# Fitting a minibinder to an Enterococcus ArsC/Spx/MgsR family protein

A phenylalanine on a target helix presents its ring amid other aromatic, aliphatic and charged side chains. It marks the site used here on an ArsC/Spx/MgsR family protein from an unclassified Enterococcus. All structures and binding effects below are computed estimates that only experiments could confirm.

Target sequence: MLTVYSSQNCTSSIKTKRWLEKNNVDFIEKSIAPQSMKSKDIKLLLRMIEDGPSELLNIYYKNIYCEFINHLNINELKFFLNDKPYVIQTPILVDEFRIVTGYNEFELLRFLPKRIERFDLASI

Starting binder, 92 residues: MLDLEILRKILKLSDTLDEPDAPFVLSIFIKARKAAKVDKEEAEEIIEKIREKVEELAKENPDNAEQLEELYKLIVSHIREKVKKREEEEKN

Backbone model:
Amino acid sequence: MLTVYSSQNCTSSIKTKRWLEKNNVDFIEKSIAPQSMKSKDIKLLLRMIEDGPSELLNIYYKNIYCEFINHLNINELKFFLNDKPYVIQTPILVDEFRIVTGYNEFELLRFLPKRIERFDLASI
Amino acid sequence: MLDLEILRKILKLSDTLDEPDAPFVLSIFIKARKAAKVDKEEAEEIIEKIREKVEELAKENPDNAEQLEELYKLIVSHIREKVKKREEEEKN
Repeated sequence: MLTVYSSQNCTSSIKTKRWLEKNNVDFIEKSIAPQSMKSKDIKLLLRMIEDGPSELLNIYYKNIYCEFINHLNINELKFFLNDKPYVIQTPILVDEFRIVTGYNEFELLRFLPKRIERFDLASI
Repeated sequence: MLDLEILRKILKLSDTLDEPDAPFVLSIFIKARKAAKVDKEEAEEIIEKIREKVEELAKENPDNAEQLEELYKLIVSHIREKVKKREEEEKN
């Protein structure tokens, strides 16, 4: 099941949700705001990222926080992201297979079902 | 916990500083964590390096000098407490 972490007044979050709805992709939405992230959210994101928590950072904050955030333990990361939710690049899309940050139509195609394998059988 | 109190103070100080000083304050937290996990001799070497950074930051940022000194005292106390506790556990 796809989860979309979004923030208020984020154009990229709005575009992403609109794209998913237009393409009939089901998702659960979770809002990113001060103190909104639970331990289970942090654990899920850490499981899916490859190069460390700095992958979650907005480009404007990478210079300040990139080295620092990658050294935080899970409790410290939870505290940091809940204290400064605005450093997070939204939206964050995560399912069982992958994580994507920001609005990226090329990456969004990965969340479509494999229509060809199922519909080719039906159309024959 | 004392780790989160130190983190809170580090983040508050970094918010008042410009580049390149903000990342330097954040780097103090990383050094403090390392110092809390190594032996006493290595921990004291890292504490000395933290002192040097704090003194440099305070000189460059006089309005933050009191907060930096308070942060340093908290960090040193935390490191020495962790090192002492670990040494006591190893004796038993």

That phenylalanine is the target's F68. The binder reaches it with L7 and L11 from helix 1, and with L26 and F29 from helix 2. Nearby, binder R33 and D15 form salt bridges with target E76 and K84, respectively. Each variant makes its swaps in the parent sequence, meaning the best binder so far.

## 1. L4→M and R33→K

In helix 1, L4 rests against target E76 and F79. In helix 2, R33 packs and pairs with target E76 and hydrogen-bonds to the backbone of H71. What do two conservative swaps do?

Result: The variant is more likely to bind, by the model, and becomes the parent sequence. M4 keeps the same partners, while K33 retains the salt bridge and hydrogen bond without the packing. Binder D15 now lies near the like-charged target D83. These contacts do not explain the gain.

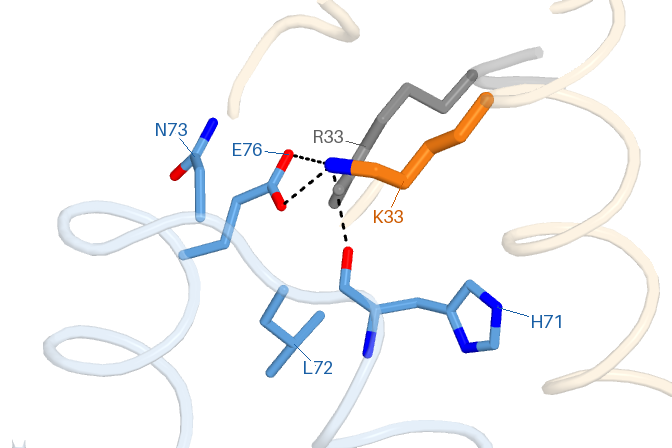
R33→K, with the old side chain gray, the new one orange, and target H71, L72, N73 and E76 blue. In every panel, a dashed line is a polar contact in that particular model; some don't hold up in repeat predictions, and the text doesn't count them.

## 2. M1→F and L7→H

M1, in a loop, has no lasting target contact, whereas L7 nestles against target F68, E76 and F79. How do rings fare at these positions?

Result: The pair is predicted to be severely damaging, and the binder cannot be placed reliably. Polar histidine may be a poor match for two phenylalanines, though its effect is not isolated.

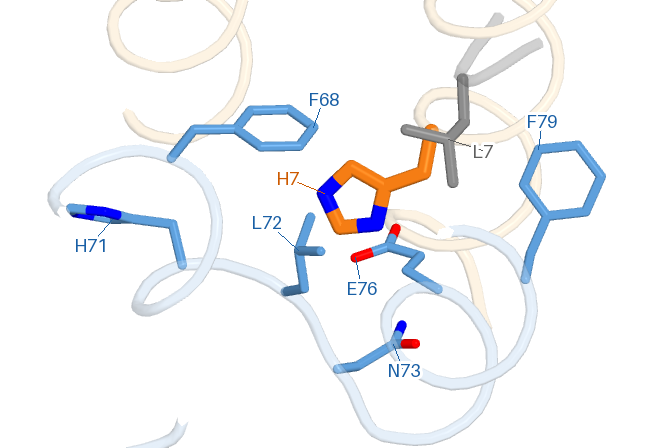
L7→H, overlaid on the parent's pose beside target F68, E76 and F79.

## 3. D15→F, L26→Q and K33→T

D15 in helix 1 pairs with target K84, L26 covers target I64, Y65 and F68, and K33 holds target H71 and E76. What happens when both charges go and the leucine turns polar?

Result: This variant is far inferior by the score. No dependable complex emerges, plausibly because the swaps remove two salt bridges and a hydrophobic contact at once.

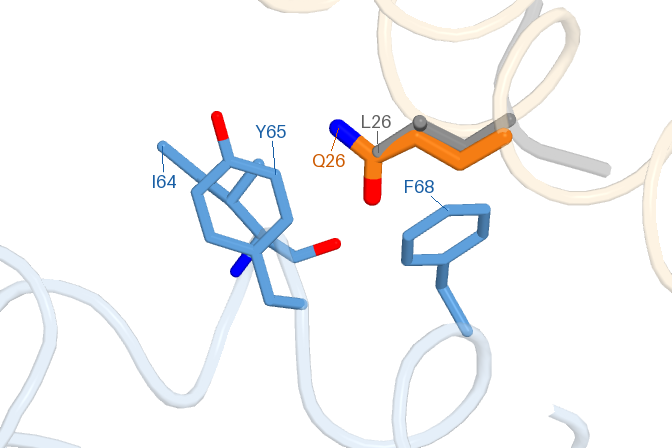
L26→Q, overlaid on the parent's pose near target I64, Y65 and F68.

## 4. L11→E and D15→Y

L11 sits among target F68, F79, F80 and K84, while D15 lies by target K84 and D83. Can the acid move one helical turn, with tyrosine taking its old place?

Result: Binding is much less likely, by the model, and the binder's position is uncertain. Burying a carboxylate among aromatic rings is probably costly, and losing the D15 salt bridge may add to that.

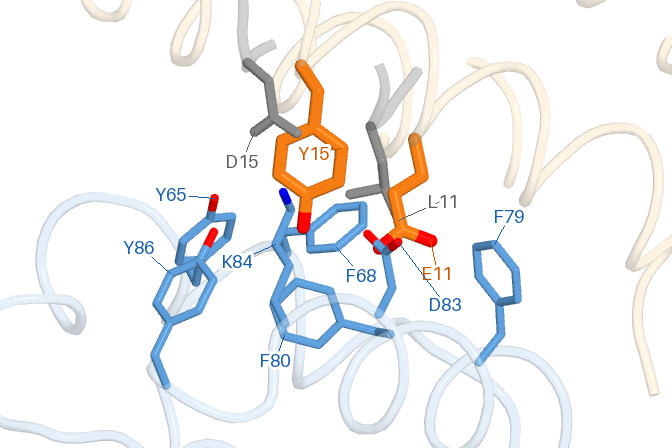
L11→E and D15→Y, overlaid on the parent's pose by target F68, F79, F80, D83 and K84.

## 5. L7→F, R8→M and E19→N

L7 meets target F68, E76 and F79, and its neighbor R8 also leans on F79. E19, in helix 2, only grazes target I64. What comes of a bulkier position 7 and two fewer charges?

Result: The swaps are predicted to be highly damaging, leaving no trustworthy binding arrangement. Phenylalanine is hydrophobic but may be too large here, although the other swaps could also be responsible.

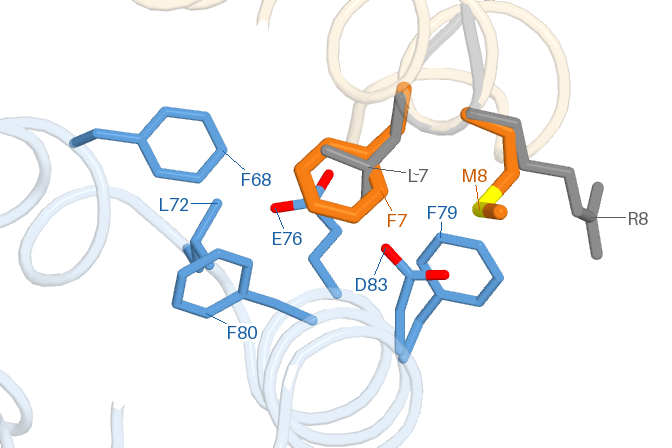
L7→F and R8→M, overlaid on the parent's pose with target F68, E76 and F79.

## 6. M4→N and I30→S

M4 lies against target E76 and F79, and I30 in helix 2 against target E67, F68 and H71. Do smaller, polar side chains suit these spots?

Result: The variant is markedly inferior by the score. N4 makes no lasting contact and S30 only brushes target H71, which suggests that lost packing on one or both helices is the cause.

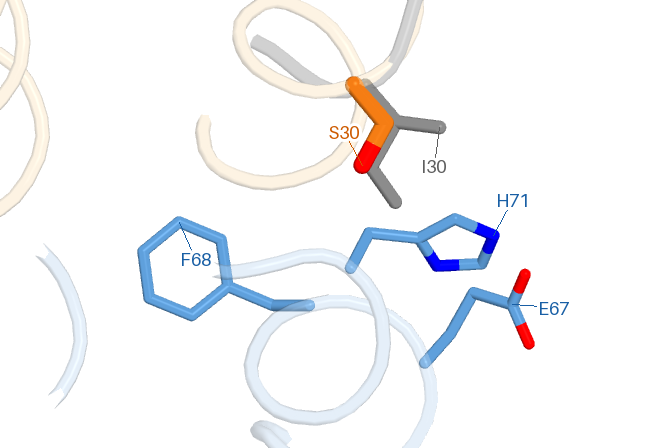
I30→S beside target E67, F68 and H71.

## 7. M1→Q and F29→N

The loop residue M1 has no regular partner, while the F29 ring spans target F68, L72 and E76. How does an amide do in each place?

Result: This binder is less likely to bind, by the model. Q1 stays free, and N29 reaches only target F68. The shorter reach at position 29 is the likelier explanation.

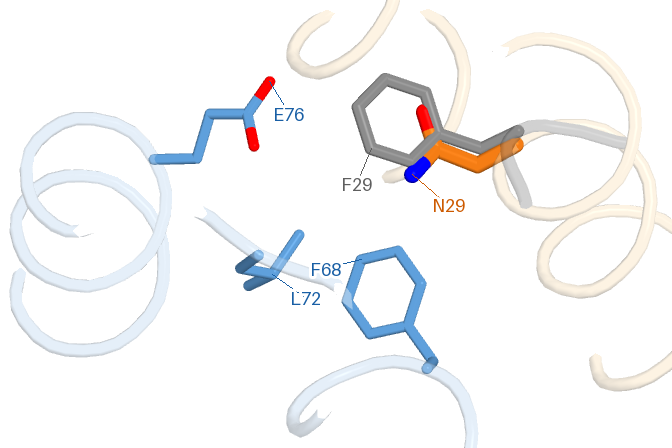
F29→N with target F68, L72 and E76.

## 8. L7→D and R8→I

Both L7 and R8 touch target F79, and L7 also meets target F68 and E76. What if position 7 becomes charged and position 8 hydrophobic?

Result: The combination is predicted to be very damaging, with no well-defined placement on the target. Aspartate would face aromatic rings and the negative target E76, so desolvation and repulsion are both plausible costs.

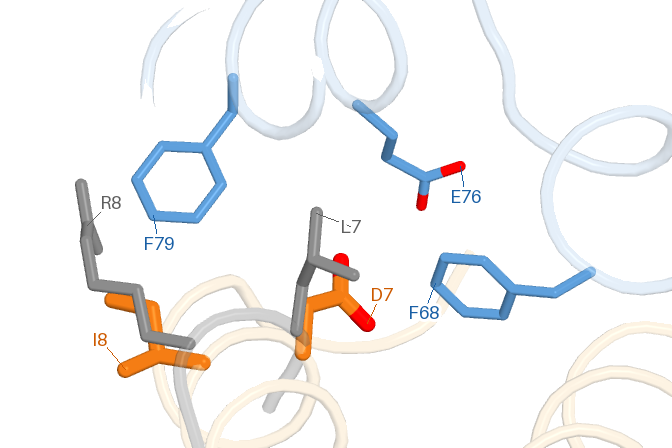
L7→D and R8→I near target F68, E76 and F79.

## 9. L7→Y, F29→H and I30→Y

Between them, L7, F29 and I30 cover target E67, F68, H71, L72, E76 and F79. Can rings bearing polar groups do the same job?

Result: By the score, the variant is greatly inferior, and its docking is unresolved. Crowding and buried polar groups may both contribute, but no single swap can be blamed.

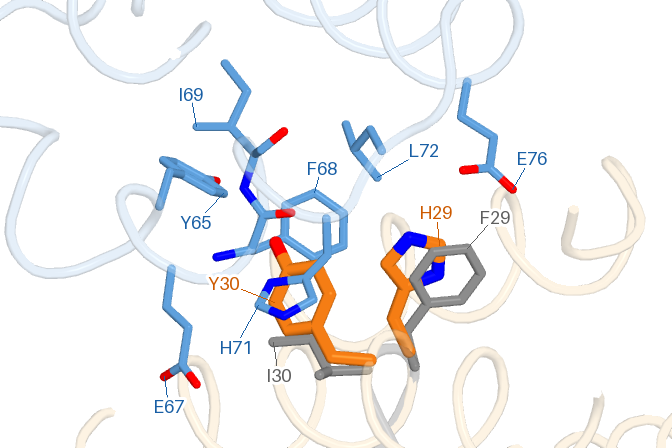
I30→Y and F29→H, overlaid on the parent's pose by target E67, F68, H71, L72 and E76.

## 10. F29→Y, E55→K and L74→T

F29 rests on target F68, L72 and E76. Binder E55 in helix 3 and L74 in helix 4 have no steady partner on the target. What does an added hydroxyl do alongside two swaps outside the interface?

Result: Together they are predicted to be damaging. Y29 keeps the ring's contacts and adds a hydrogen bond to target E76, so the interface does not explain the decline. The other swaps might unsettle the binder's own fold.

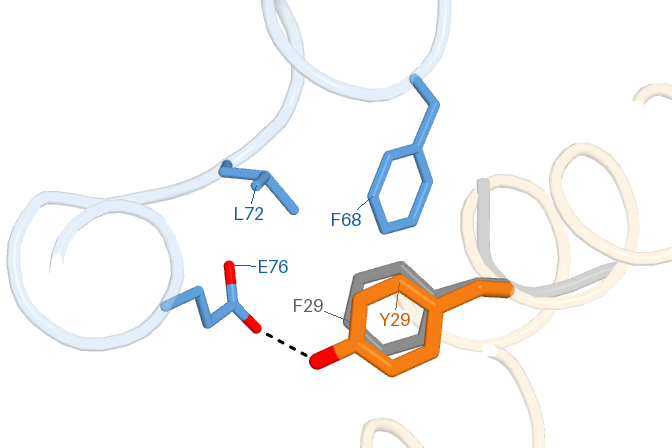
F29→Y beside target F68, L72 and E76.

## 11. D3→Q, P23→I and F29→Y

Neither D3 in helix 1 nor P23 in helix 2 consistently touches the target, and F29 still lies on target F68, L72 and E76. How does the tyrosine fare in this company?

Result: The variant is superior by the score and becomes the parent sequence. Q3 and Y29 both hydrogen-bond to target E76, and K33 now packs against it too. I23 meets target I64, and D15 is no longer close to target D83. Since Y29 also appears in variant 10, its companions seem to matter: removing an acid near target E76 and replacing a helical proline could each help.

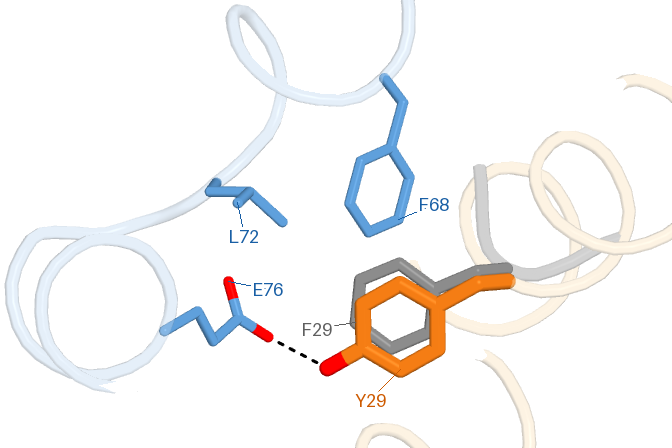
F29→Y in this variant, with target F68, L72 and E76.

## 12. L11→M, L26→F and K33→Q

L11 contacts target F68, F79, F80 and K84, L26 contacts target I64, Y65 and F68, and K33 bonds to target H71 and E76. What follows from reshaping both leucines and neutralizing the lysine?

Result: The variant is far less likely to bind, by the model. M11 trades target F68 for D83, F26 loses target I64, and Q33 merely skims H71 and E76. Y29 also stops packing on target E76. Gains such as a hydrogen bond from binder E19 to target Y60 apparently cannot compensate.

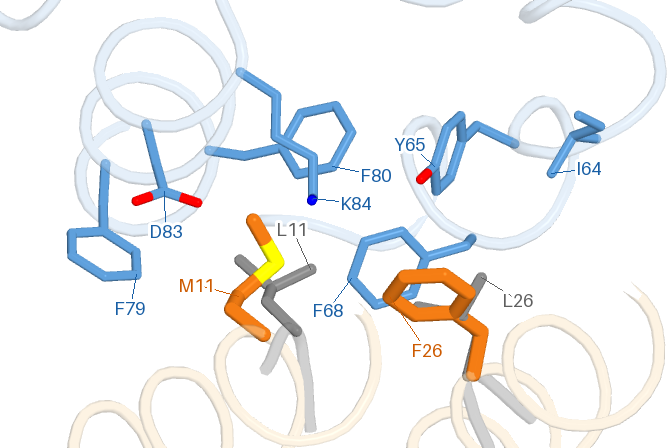
L11→M and L26→F among target I64, Y65, F68, F79, F80, D83 and K84.

## 13. L7→I and L11→M

These helix 1 leucines share target F68 and F79, with L7 also reaching E76 and L11 reaching F80 and K84. Does shape matter if both stay hydrophobic?

Result: The pair is inferior by the score. Both new side chains lose target F68, M11 picks up target D83, and Q3 takes over packing on target E76 from K33. Leucine's shape probably helps this helix reach the F68 ring.

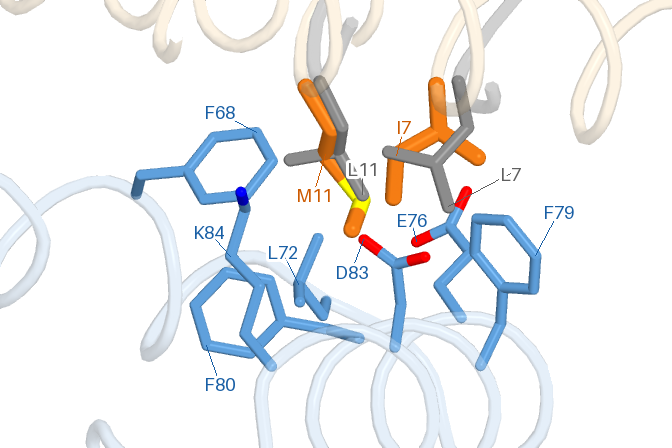
L11→M and L7→I with target F68, E76, F79, F80 and D83.

## 14. L7→I and R8→D

L7 touches target F68, E76 and F79, and R8 lies along that same F79. What happens when the isoleucine comes with a charge reversal next door?

Result: These swaps are predicted to be strongly damaging. Both positions keep their partners, and binder M4 and I10 gain target N75 and F68, respectively. However, I23 leaves target I64 and K33 no longer packs on E76. An extra acid may be unwelcome near target E76 and D83, though the contacts do not establish this.

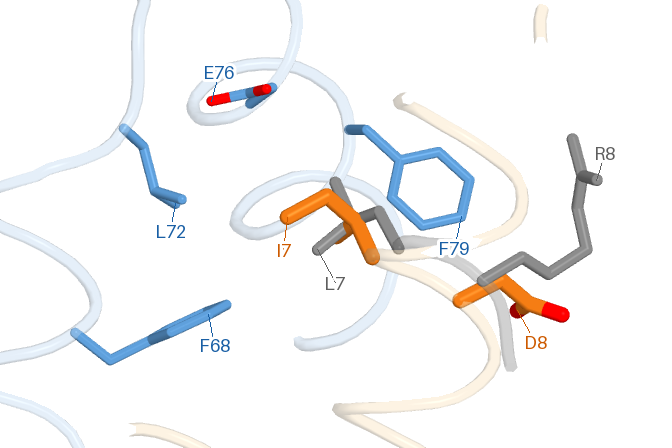
L7→I and R8→D near target F68, L72, E76 and F79.

## 15. D15→F and L26→Y

D15 forms the salt bridge to target K84, and L26 fits against target I64, Y65 and F68. How does this aromatic surface receive two more rings?

Result: Binding becomes much less likely, by the model, and no convincing complex forms. The missing salt bridge, the bulk of tyrosine, or both could account for it.

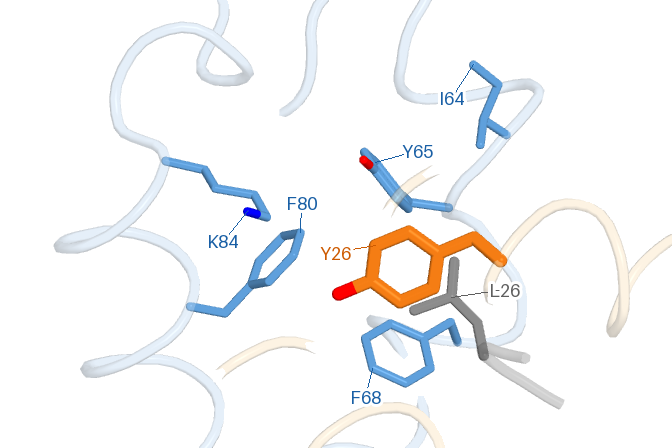
L26→Y beside target I64, Y65, F68, F80 and K84.

## 16. R8→Q and L26→K

R8 leans on target F79, and L26 on target I64, Y65 and F68. Can the carbon chains of glutamine and lysine stand in?

Result: The variant is far inferior by the score. Q8 keeps target F79 and K26 keeps Y65 and F68, but neither K26 nor I23 packs on target I64. Binder L11 also loses target K84. A charge on this hydrophobic patch probably disturbs the seating of helix 2.

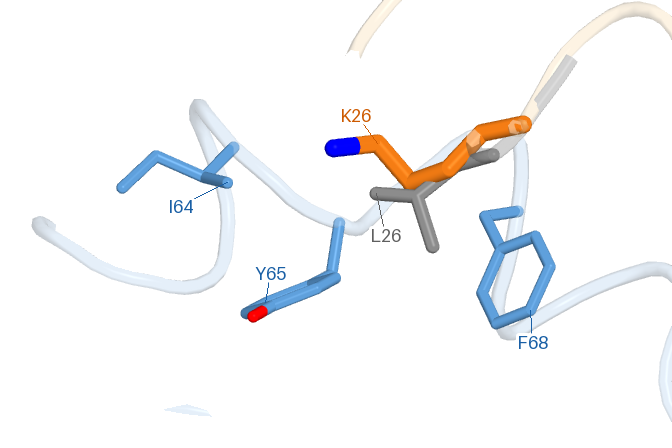
L26→K with target I64, Y65 and F68.

## 17. L7→Y and S14→K

L7 lies between target F68, E76 and F79, while S14, further along helix 1, just brushes target Y65. What do larger side chains bring?

Result: The pair is predicted to be severely damaging, and the binder finds no reliable orientation. Every ring tried at position 7 has shared this fate, suggesting limited room, although each came with other swaps.

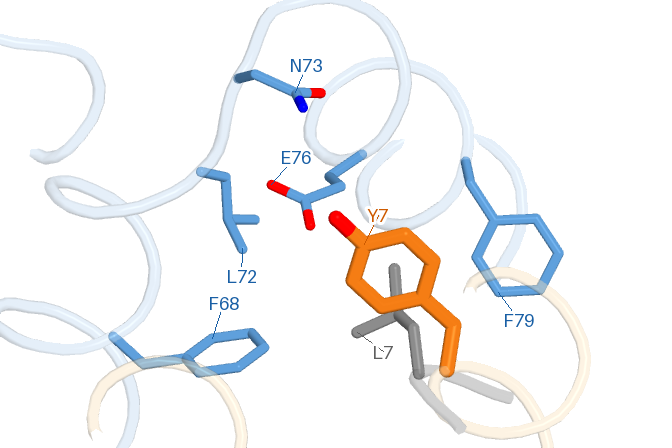
L7→Y, overlaid on the parent's pose near target F68, L72, E76 and F79.

## 18. L11→Q and I30→Y

L11 is tucked against target F68, F79, F80 and K84, and I30 rests on target E67 and H71. How do an amide and a phenol compare?

Result: This binder is much less likely to bind, by the model, and its placement is doubtful. Glutamine may be too polar for the phenylalanine cluster even without a charge, and tyrosine may crowd position 30.

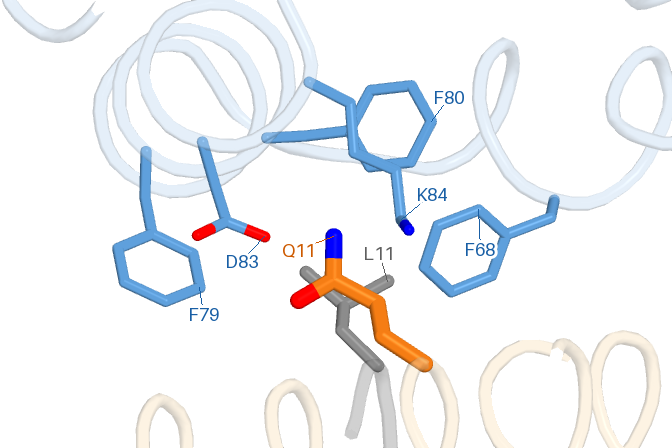
L11→Q among target F68, F79, F80, D83 and K84.

## 19. I23→L and K33→L

I23 touches target I64, while K33 pairs with target E76 and hydrogen-bonds to the H71 backbone. What does leucine do at both helix 2 positions?

Result: The variant is inferior by the score. L23 still meets target I64, but L33 only grazes H71. Losing lysine's salt bridge and hydrogen bond is the more plausible cause.

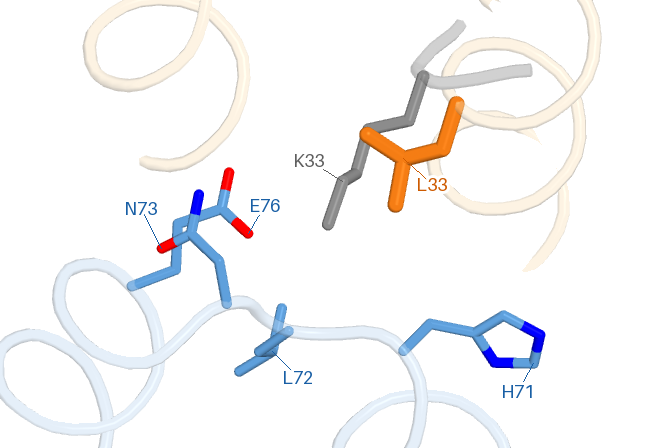
K33→L beside target H71, L72, N73 and E76.

## What this target wants from a binder

The best design is variant 11, which carries D3→Q, L4→M, P23→I, F29→Y and R33→K. It is far more likely to bind than the starting design, by the model, and its interface is predicted with confidence.

Final sequence: MLQMEILRKILKLSDTLDEPDAIFVLSIYIKAKKAAKVDKEEAEEIIEKIREKVEELAKENPDNAEQLEELYKLIVSHIREKVKKREEEEKN

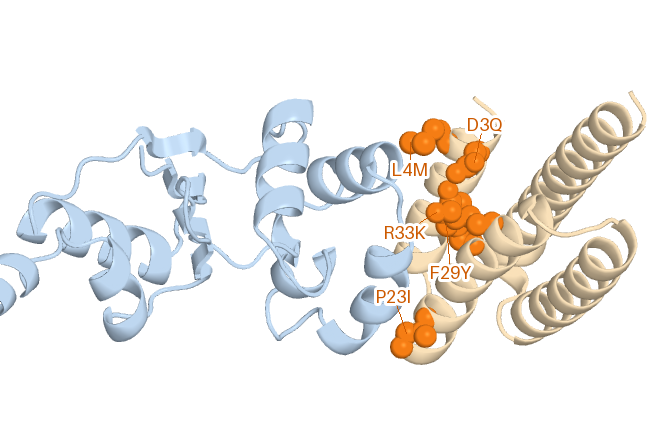
The final complex, with the target pale blue, the binder pale orange, and side chains that differ from the start as orange spheres.

Because swaps always come in groups here, preferences at single positions are inferences. The predictions favor a hydrophobic center of binder leucines, with L7 and L11 against target F68 and F79, and L26 against target I64, Y65 and F68. Around it they favor an aromatic ring at binder position 29 and nonpolar side chains at 4, 23 and 30.

At the rim, the predictions favor surrounding target E76 with hydrogen-bond donors and a positive charge, supplied by binder Q3, Y29 and K33. They also favor keeping binder D15 opposite target K84, and binder R8 along target F79.

The changes they disfavor are polar or charged groups at binder positions 7, 11 and 26, rings at 7, 26 and 30, small polar residues at 4, 29 and 30, an acid at 8, and loss of the charges at 15 and 33. At 7 and 11, even similar hydrophobic side chains appear to fit less well than leucine.